Designing a minibinder against a Piscirickettsiaceae thioredoxin-like fold protein

How can a small protein grip a site made mostly of loops, where hydrophobic side chains lie among exposed backbone groups? Covering such a surface displaces water, and the polar groups buried along the way need new partners. That was the problem posed by this thioredoxin-like fold domain-containing protein from Piscirickettsiaceae.

The target sequence: MKKTLLTLLLALMPWTLQAESPRWYVVLFVVDGCHFCEMMRERVIKPMIITGALPRQQFYEINMTRKGEWFYFDPMNAYLQKRDLYKHYDLGLFPTTVILDDRANLIGPKLVGITTAEKFRQKLKTALDKLEKTHRSPSEETRHAPTAHSRP

The starting binder, 67 residues long: DDDDEAVFGAYFMKRGERYEITIYRNKKTGKRTVILRSDKGVYVQTFDDDDDDDLLPRALLFLRAVD

This is the structural model for those sequences.
């Protein structure tokens, strides 16, 4: 009876190591009346989604105009006020682009403002390409030797 | 100067006022000009070419200066 339960738990462990959620997110913070934000959306983000350089499912645009607004923030899997994101990411300038891991921690620095659309697109693509190389199969690398650092 | 190109742009609001920061770089000299525009006027500052191309610290100084 107890040996059977222990054997069942061991048989389930490989399933719990399988990562199904996104390993990273790109979040674009914008406000109303921001023409640089529109340039980022139209000349950087949309082209990168169309070409597949930025997966649509991993991209979120969040309008920060109303600080008291409650909303669902997917990278944290939580409802929070926009004001909480202002504090958490020290937001103040727009647009601001962040790359987040699956715990909503910054991967690299905040990308504040926009340069030229071409230079910004290249910078973002380079960062995402680096992520794809580093995070392509993290569960496979940790499958046989789990440690306290076995995360993506 | 006719050789200036926009190399940074950002927007913010503070105390109900709209602000826009644009940074230009002169192609010949490498000098950077920061322009802050608002309803209350325009602030302009020019500086020599920096060792790093990180424009964030300069934009943050303008954000704090309108406090």
């Amino acid at each position: 009876m107890k040996k059977t339960l222990l054997t069942l738990l061991l048989a389930l462990m490989p399933w719990t190591l399988q990562a199904e959620s996104p390993r990273w997110y790109v979040v674009l913070f914008v406000v109303d009346g921001c023409h640089f934000c529109e340039m980022m959306r139209e000349r950087v983000i949309k082209p990168m989604i169309i070409t597949g350089a930025l997966p649509r499912q991993q991209f979120y645009e969040i309008n920060m105009t109303r600080k008291g607004e409650w909303f669902y923030f997917d990278p944290m899997n939580a409802y929070l006020q926009k004001r909480d994101l202002y504090k958490h990411y020290d937001l103040g300038l727009f647009p601001t682009t962040v790359i987040l891991d699956d715990r909503a921690n910054l991967i690299g620095p905040k990308l504040v403002g926009i340069t030229t659309a071409e230079k910004f697109r290249q910078k973002l693509k380079t960062a995402l390409d680096k992520l794809e190389k580093t995070h392509r199969s993290p569960s496979e690398e940790t499958r046989h030797a789990p440690t306290a650092h076995s995360r993506p | 100067d006719d050789d200036d190109e926009a190399v940074f742009g950002a927007y913010f609001m503070k105390r109900g006022e709209r602000y826009e920061i644009t940074i230009y770089r002169n192609k010949k000299t490498g000098k950077r000009t920061v322009i802050l525009r608002s309803d209350k006027g325009v602030y302009v500052q020019t500086f020599d070419d920096d060792d790093d191309d990180d424009l964030l610290p300069r934009a943050l100084l303008f954000l704090r200066a309108v406090d």

All structures and binding outcomes here were predicted, with no affinity measurements behind them.

At the start, the binder's first strand made backbone hydrogen bonds from Gly9 to target Ile114 and from Tyr11 to target Phe94. Its second strand reached target His35 and Phe36, and its helix touched target Gly92 and Val112. Each variant was built from, and compared with, the best design so far, called the parent sequence. Replacements always refer to the binder.

1. F8T/Y11L was predicted to bind more weakly than the starting design. In the first strand, Phe8 had rested on target Val112 and Gly113, and Tyr11 on target Val31 and Cys34. The variant could not be placed reliably, so its contacts were unknown. Removing both rings probably cost packing surface, and the starting design remained the parent sequence.

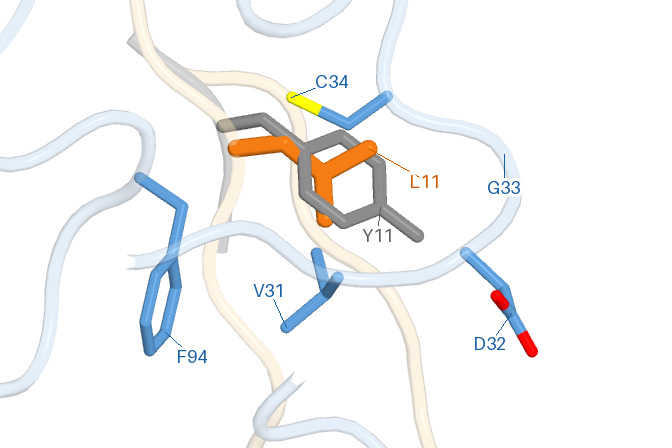
Y11L, with the old side chain in gray, the new one in orange, and target residues including Val31, Cys34 and Phe94 in blue. Throughout, dashed lines are the polar contacts of just the one model drawn; the text counts only contacts that most of the models share.

2. With V7I/F8Y, the modelled interface improved. Binder Tyr8 kept the ring's contacts with target Val112 and Gly113, added Ile114, and formed a hydrogen bond to the Val112 backbone. Its neighbour Ile7, like the valine before it, only grazed that loop. Tyrosine, able both to cover a surface and to satisfy a backbone group, seemed the likelier contributor, though the replacements were not separated. Both were carried forward.

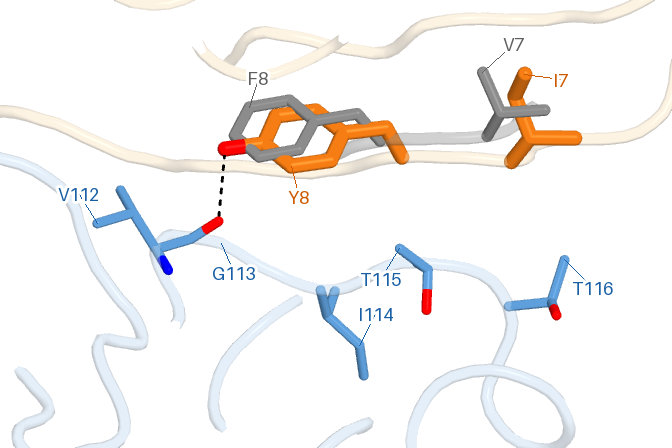
F8Y and V7I beside the target loop from Val112 to Thr116.

3. Y8N/L56Q made the modelled interaction much weaker. Binder Tyr8 and the helix residue Leu56 had both leaned on target Val112, and with amides in their place no dependable binding arrangement emerged. Polar side chains were plausibly poor company for that valine. The parent sequence stayed.

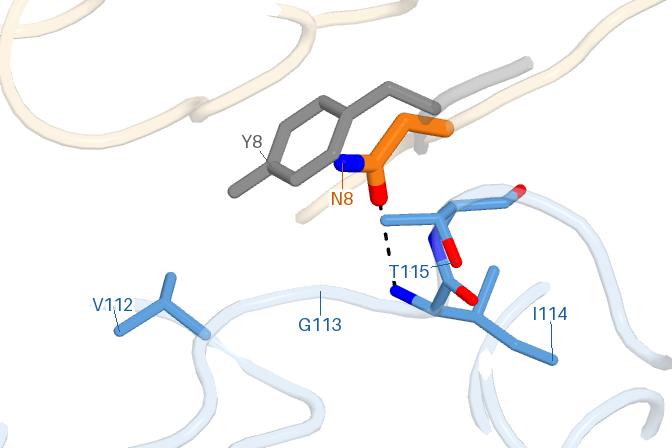
Y8N with target Val112, Gly113, Ile114 and Thr115.

4. For A10H/L60I, the modelled interface deteriorated sharply, and the variant was dropped. Binder Ala10 had sat against target Leu93, which Leu60 in the helix only brushed. A larger, more polar histidine may have fitted badly where a methyl group had been, but the variant's position on the target was too uncertain to confirm this.

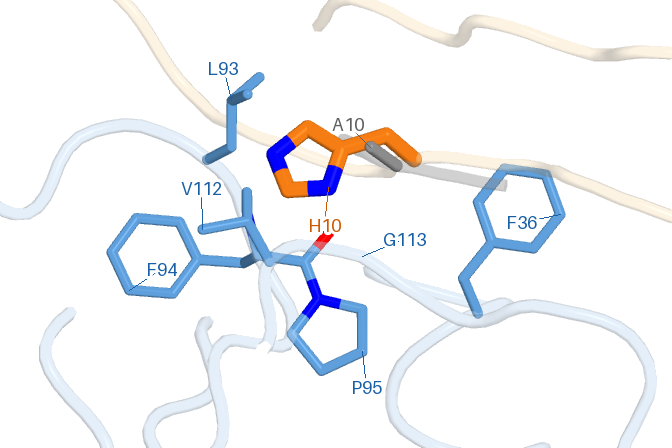
A10H, laid onto the parent's pose, among target Phe36, Leu93, Phe94, Pro95, Val112 and Gly113.

5. E20D/A59L was predicted to bind far more weakly and was not kept. Glu20, in the binder's second strand, had touched and hydrogen-bonded to target His35, while Ala59 in the helix barely reached target Leu93. Aspartate retains the charge with less reach, and leucine needs more room. Either might have mattered, but there was no trustworthy complex to inspect.

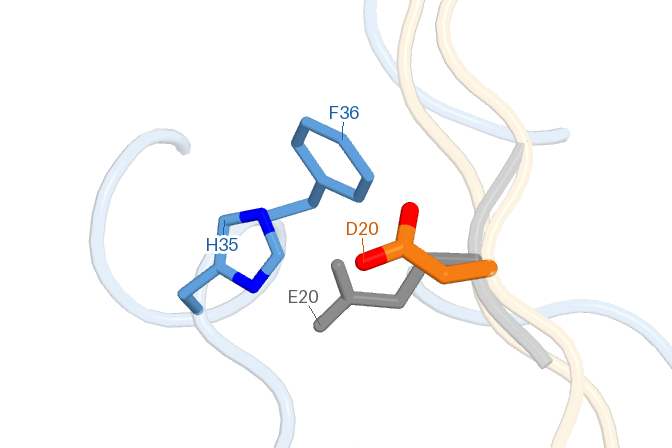
E20D near target His35 and Phe36.

6. The modelled interaction got weaker with Y11A/F12N. Binder Ala11 preserved the backbone hydrogen bond to target Phe94 but lost the ring's packing on Val31 and Cys34. Asn12 only skimmed target Leu93, which Phe12 had covered. New contacts from binder Met13 to target Val31 and binder Tyr19 to target Leu93 apparently did not compensate, and the parent sequence stood.

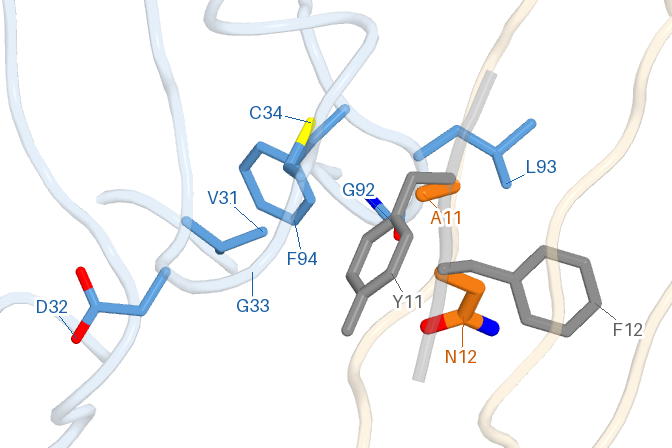
Y11A and F12N with target residues including Val31, Cys34, Leu93 and Phe94.

7. Y11F/L63M was predicted to bind much more tightly. Binder Phe11 kept the backbone bond to target Phe94 and the packing on Val31 and Cys34, and now also met Gly33. In the helix, Met63 settled against target Gly92 and Leu93, where Leu63 had made only glancing contact in the parent sequence, and binder Leu60 also engaged Leu93. A less polar ring and a flexible methionine may both have improved the fit. This variant became the parent sequence.

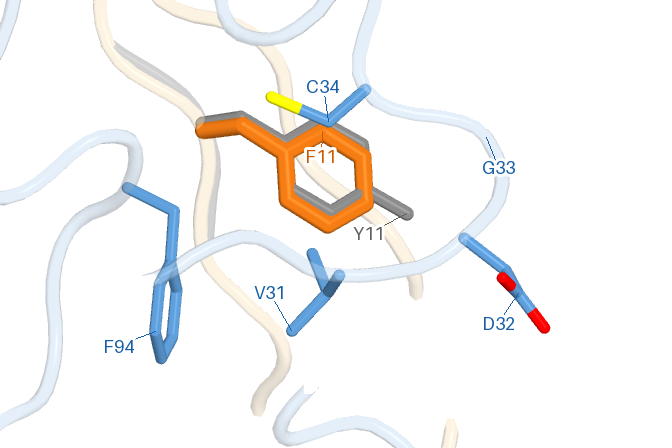
Y11F beside target Val31, Asp32, Gly33, Cys34 and Phe94.

8. A10L/M13V left the modelled interaction essentially unchanged. Binder Leu10 touched target Leu93 as alanine had, and position 13 had no lasting target contact before or after. Elsewhere, binder Tyr8 gained target Thr115 while binder Leu60 lost Leu93, perhaps an even trade. Leucine was thus tolerated in this pairing, but the parent sequence was retained.

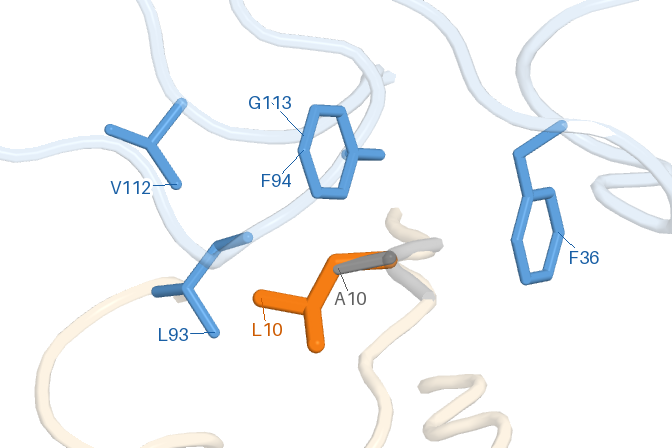
A10L among target Phe36, Leu93, Phe94, Val112 and Gly113.

9. With A10L/F12M, the modelled interface deteriorated greatly. This time binder Leu10 only brushed target Leu93 and its surroundings, while Met12 took over the ring's contact with Leu93. Binder Tyr8 again gained target Thr115, and Leu60 again lost its packing. Since the previous variant had tolerated Leu10, losing the Phe12 ring, alone or in combination, was a plausible cause. Neither replacement was kept.

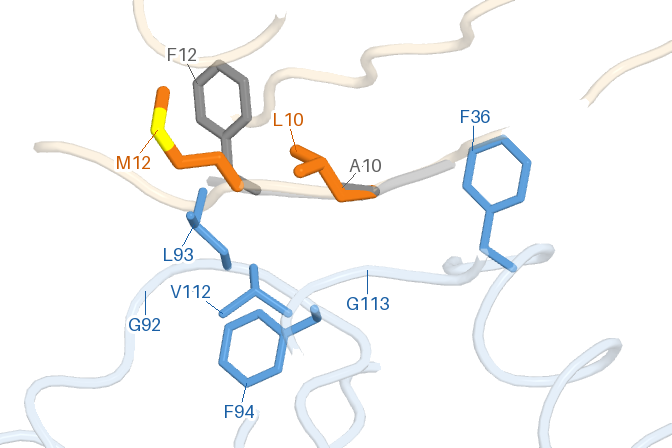
A10L and F12M with target residues including Phe36, Gly92, Leu93 and Phe94.

10. Y8F/I21V gave a much weaker modelled interaction and was set aside. Without its hydroxyl, binder residue 8 still lay on target Val112 and Gly113, but lost the hydrogen bond to the Val112 backbone and the contact with Ile114. Position 21, in the second strand, barely reached target Phe36 either way. The visible loss was at position 8, although the smaller valine could have affected the binder's own packing.

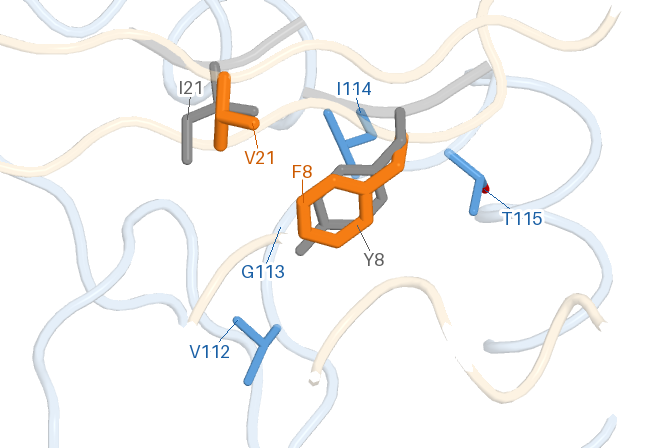
The Y8F/I21V variant, shown with target Val112 through Thr115.

11. Y8F/R58V was predicted to bind more weakly, leaving the parent sequence in place. The same hydrogen bond to target Val112 and contact with Ile114 disappeared, and binder Glu20 came away from target Phe36. Helix position 58 had no consistent target contact as arginine or valine. A repeated loss with a different partner strengthened the case for the tyrosine hydroxyl.

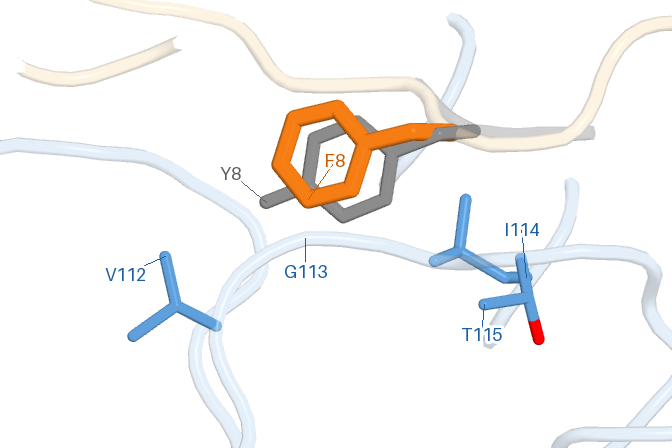
Y8F against target Val112, Gly113, Ile114 and Thr115.

12. After I7L/E20Y, the modelled interface deteriorated markedly. Binder Leu7 stayed as peripheral as isoleucine had been. Tyr20 maintained the glutamate's contact with target Phe36 and even added a hydrogen bond to the backbone of target Gly33. These contacts did not explain the result, a reminder that an extra hydrogen bond guarantees nothing. The variant was discarded.

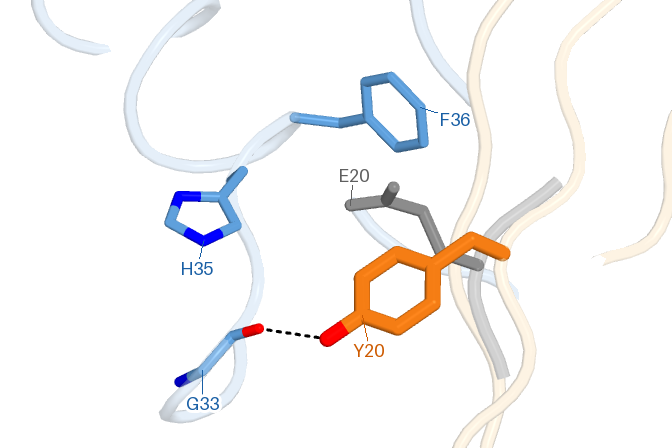
E20Y with target Gly33, His35 and Phe36.

13. L56V/L60M made the modelled interaction stronger. Both replacements lay in the binder's helix. Val56 held the contact with target Val112 using a shorter side chain, and Met60 now rested on Val112 too, whereas Leu60 had lain against target Leu93. The pair may have fitted around that valine more comfortably, though their separate effects were unknown. Both entered the parent sequence.

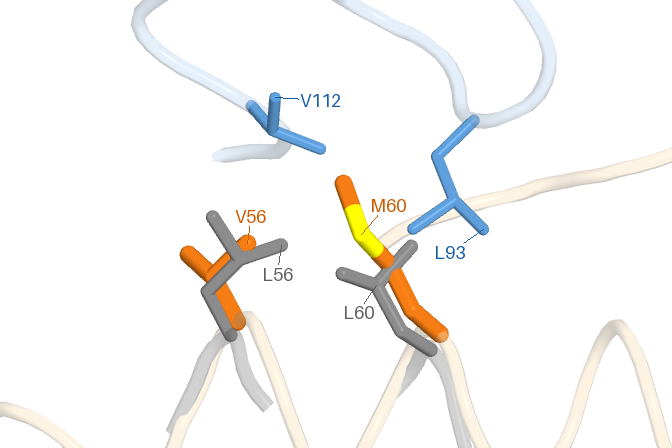
L56V and L60M beside target Leu93 and Val112.

14. Y8F/V56L was predicted to bind far more weakly than this new parent sequence, which was kept. Binder Phe8 once more lacked the hydrogen bond to target Val112 and the packing on Ile114. Leu56 touched Val112 just as valine had, so any cost of its extra bulk was not evident from the contacts.

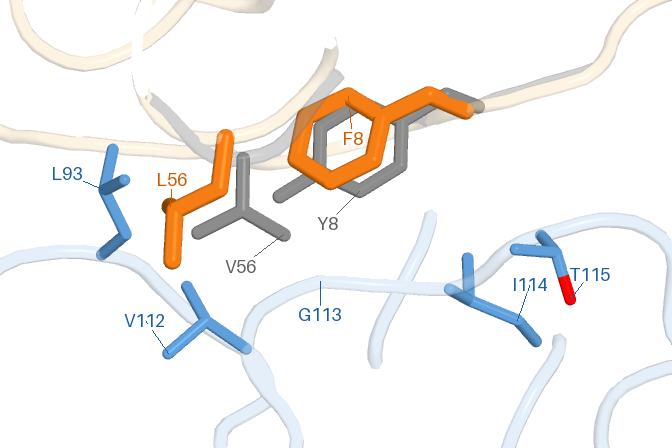
Y8F and V56L with target Leu93 and Val112 through Thr115.

15. The modelled interaction became much weaker with Y8F/A10L. Binder Phe8 spread along target Val112 to Thr115 but made no hydrogen bond, and Leu10 only grazed target Leu93, where alanine had packed. Binder Arg18 gained a hydrogen bond to the target Gly33 backbone, while Glu20 lost target Phe36 and Met63 lost target Gly92. Broader ring contact did not appear to offset these losses, and the variant was rejected.

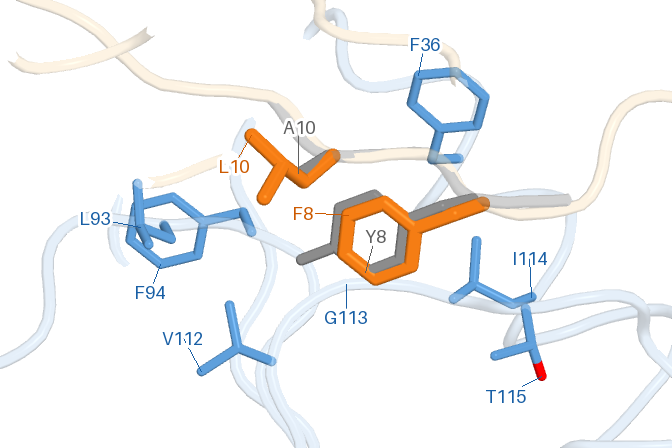
Y8F and A10L with target Phe36, Leu93, Phe94 and Val112 through Thr115.

16. With F11D/I21F, the modelled interface deteriorated. Binder Asp11 retained the backbone bond to target Phe94 and the contact with Cys34, but gave up Val31 and Gly33. Phe21 scarcely reached target Phe36 despite its size, and binder Glu20 lost its packing on target His35. A short, charged side chain was probably a poor substitute for a ring on this nonpolar patch. The parent sequence stayed.

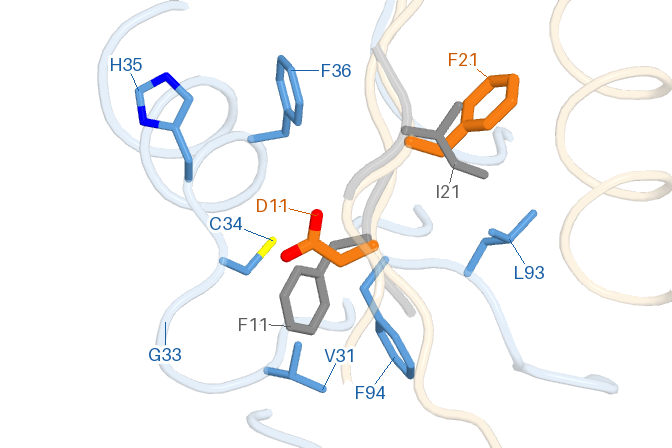
F11D and I21F with target residues including Val31, Gly33, Cys34, His35 and Phe36.

17. I21V/V56L was predicted to bind much more weakly and was not adopted. Binder Val21 lost a faint contact with target Leu93, Leu56 still met target Val112, and Met63 slipped off target Gly92. Such small changes hardly explained so large an effect. Because Tyr8 was intact here, the result also cautioned against blaming Y8F alone in variants 10 and 14, which each contained one of these replacements.

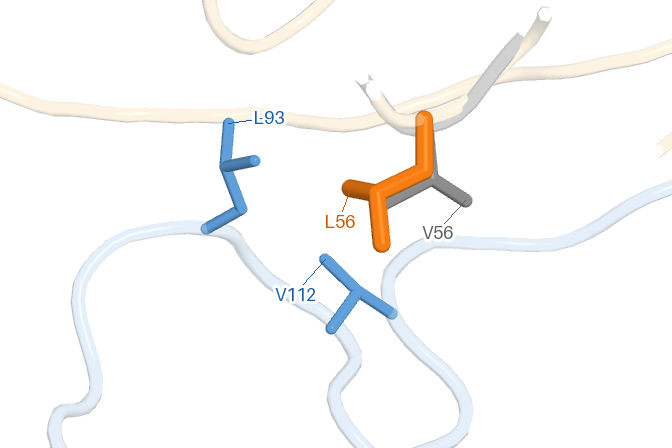
V56L near target Leu93 and Val112.

18. A10L/R58V weakened the modelled interaction greatly, and the parent sequence was retained. Binder Leu10 still lay against target Leu93, and position 58 still had no steady partner on the target. Binder Tyr8 gained target Thr115, but Glu20 lost target Phe36 and Met63 lost target Gly92. The larger residue at position 10 may have shifted the binder in this background, although a contribution from removing Arg58 could not be excluded.

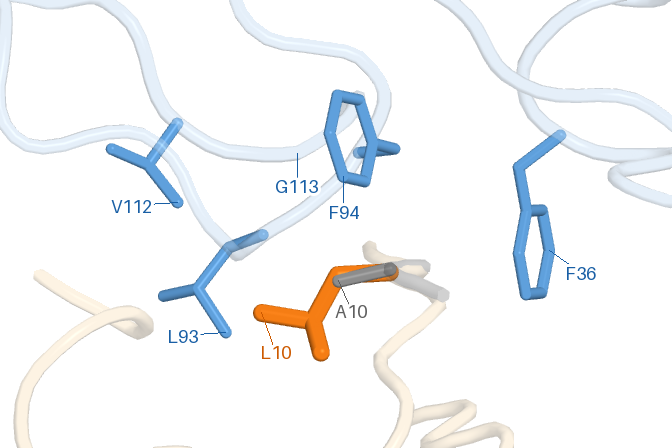
A10L surrounded by target Phe36, Leu93, Phe94, Val112 and Gly113.

The best design overall was variant 13, which carried V7I/F8Y/Y11F/L56V/L60M/L63M relative to the start. It was predicted to bind much more tightly than the starting design, and its interface was modelled with confidence.

Its sequence: DDDDEAIYGAFFMKRGERYEITIYRNKKTGKRTVILRSDKGVYVQTFDDDDDDDLVPRAMLFMRAVD

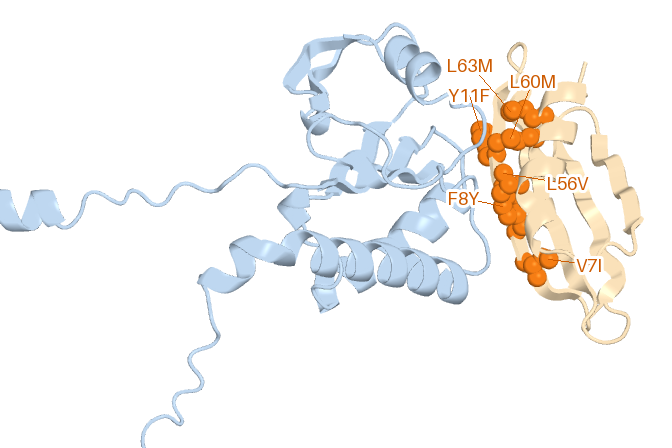
The whole final complex, with the target in pale blue, the binder in pale orange, and side chains that differ from the start as orange spheres.

What, then, did this target want from a binder? The predictions favored a first strand that paired with the target's backbone, through binder Gly9 to target Ile114 and binder Phe11 to target Phe94, and carried aromatic side chains alongside. Tyrosine suited position 8, where it both covered the target's Val112 loop and hydrogen-bonded to it. Phenylalanine suited position 11, over target Val31, Gly33 and Cys34, and position 12, against target Leu93. Between these rings, alanine was the safest choice at position 10, since leucine was tolerated in only one pairing.

Around that strand, the predictions favored nonpolar helix residues, with binder Val56 and Met60 on target Val112 and Met63 on target Gly92 and Leu93. The second strand supplied a more polar edge: Glu20 met target His35 and Phe36, Arg18 bonded to the target Asp32 backbone, and Thr22 touched Phe36. Because replacements came in pairs, each single-residue preference remained an inference. With that caution, the predictions argued against removing the Tyr8 hydroxyl, giving up the rings at 11 and 12, replacing Glu20 or Ile21, or putting small polar or charged side chains against the target's hydrophobic loop residues.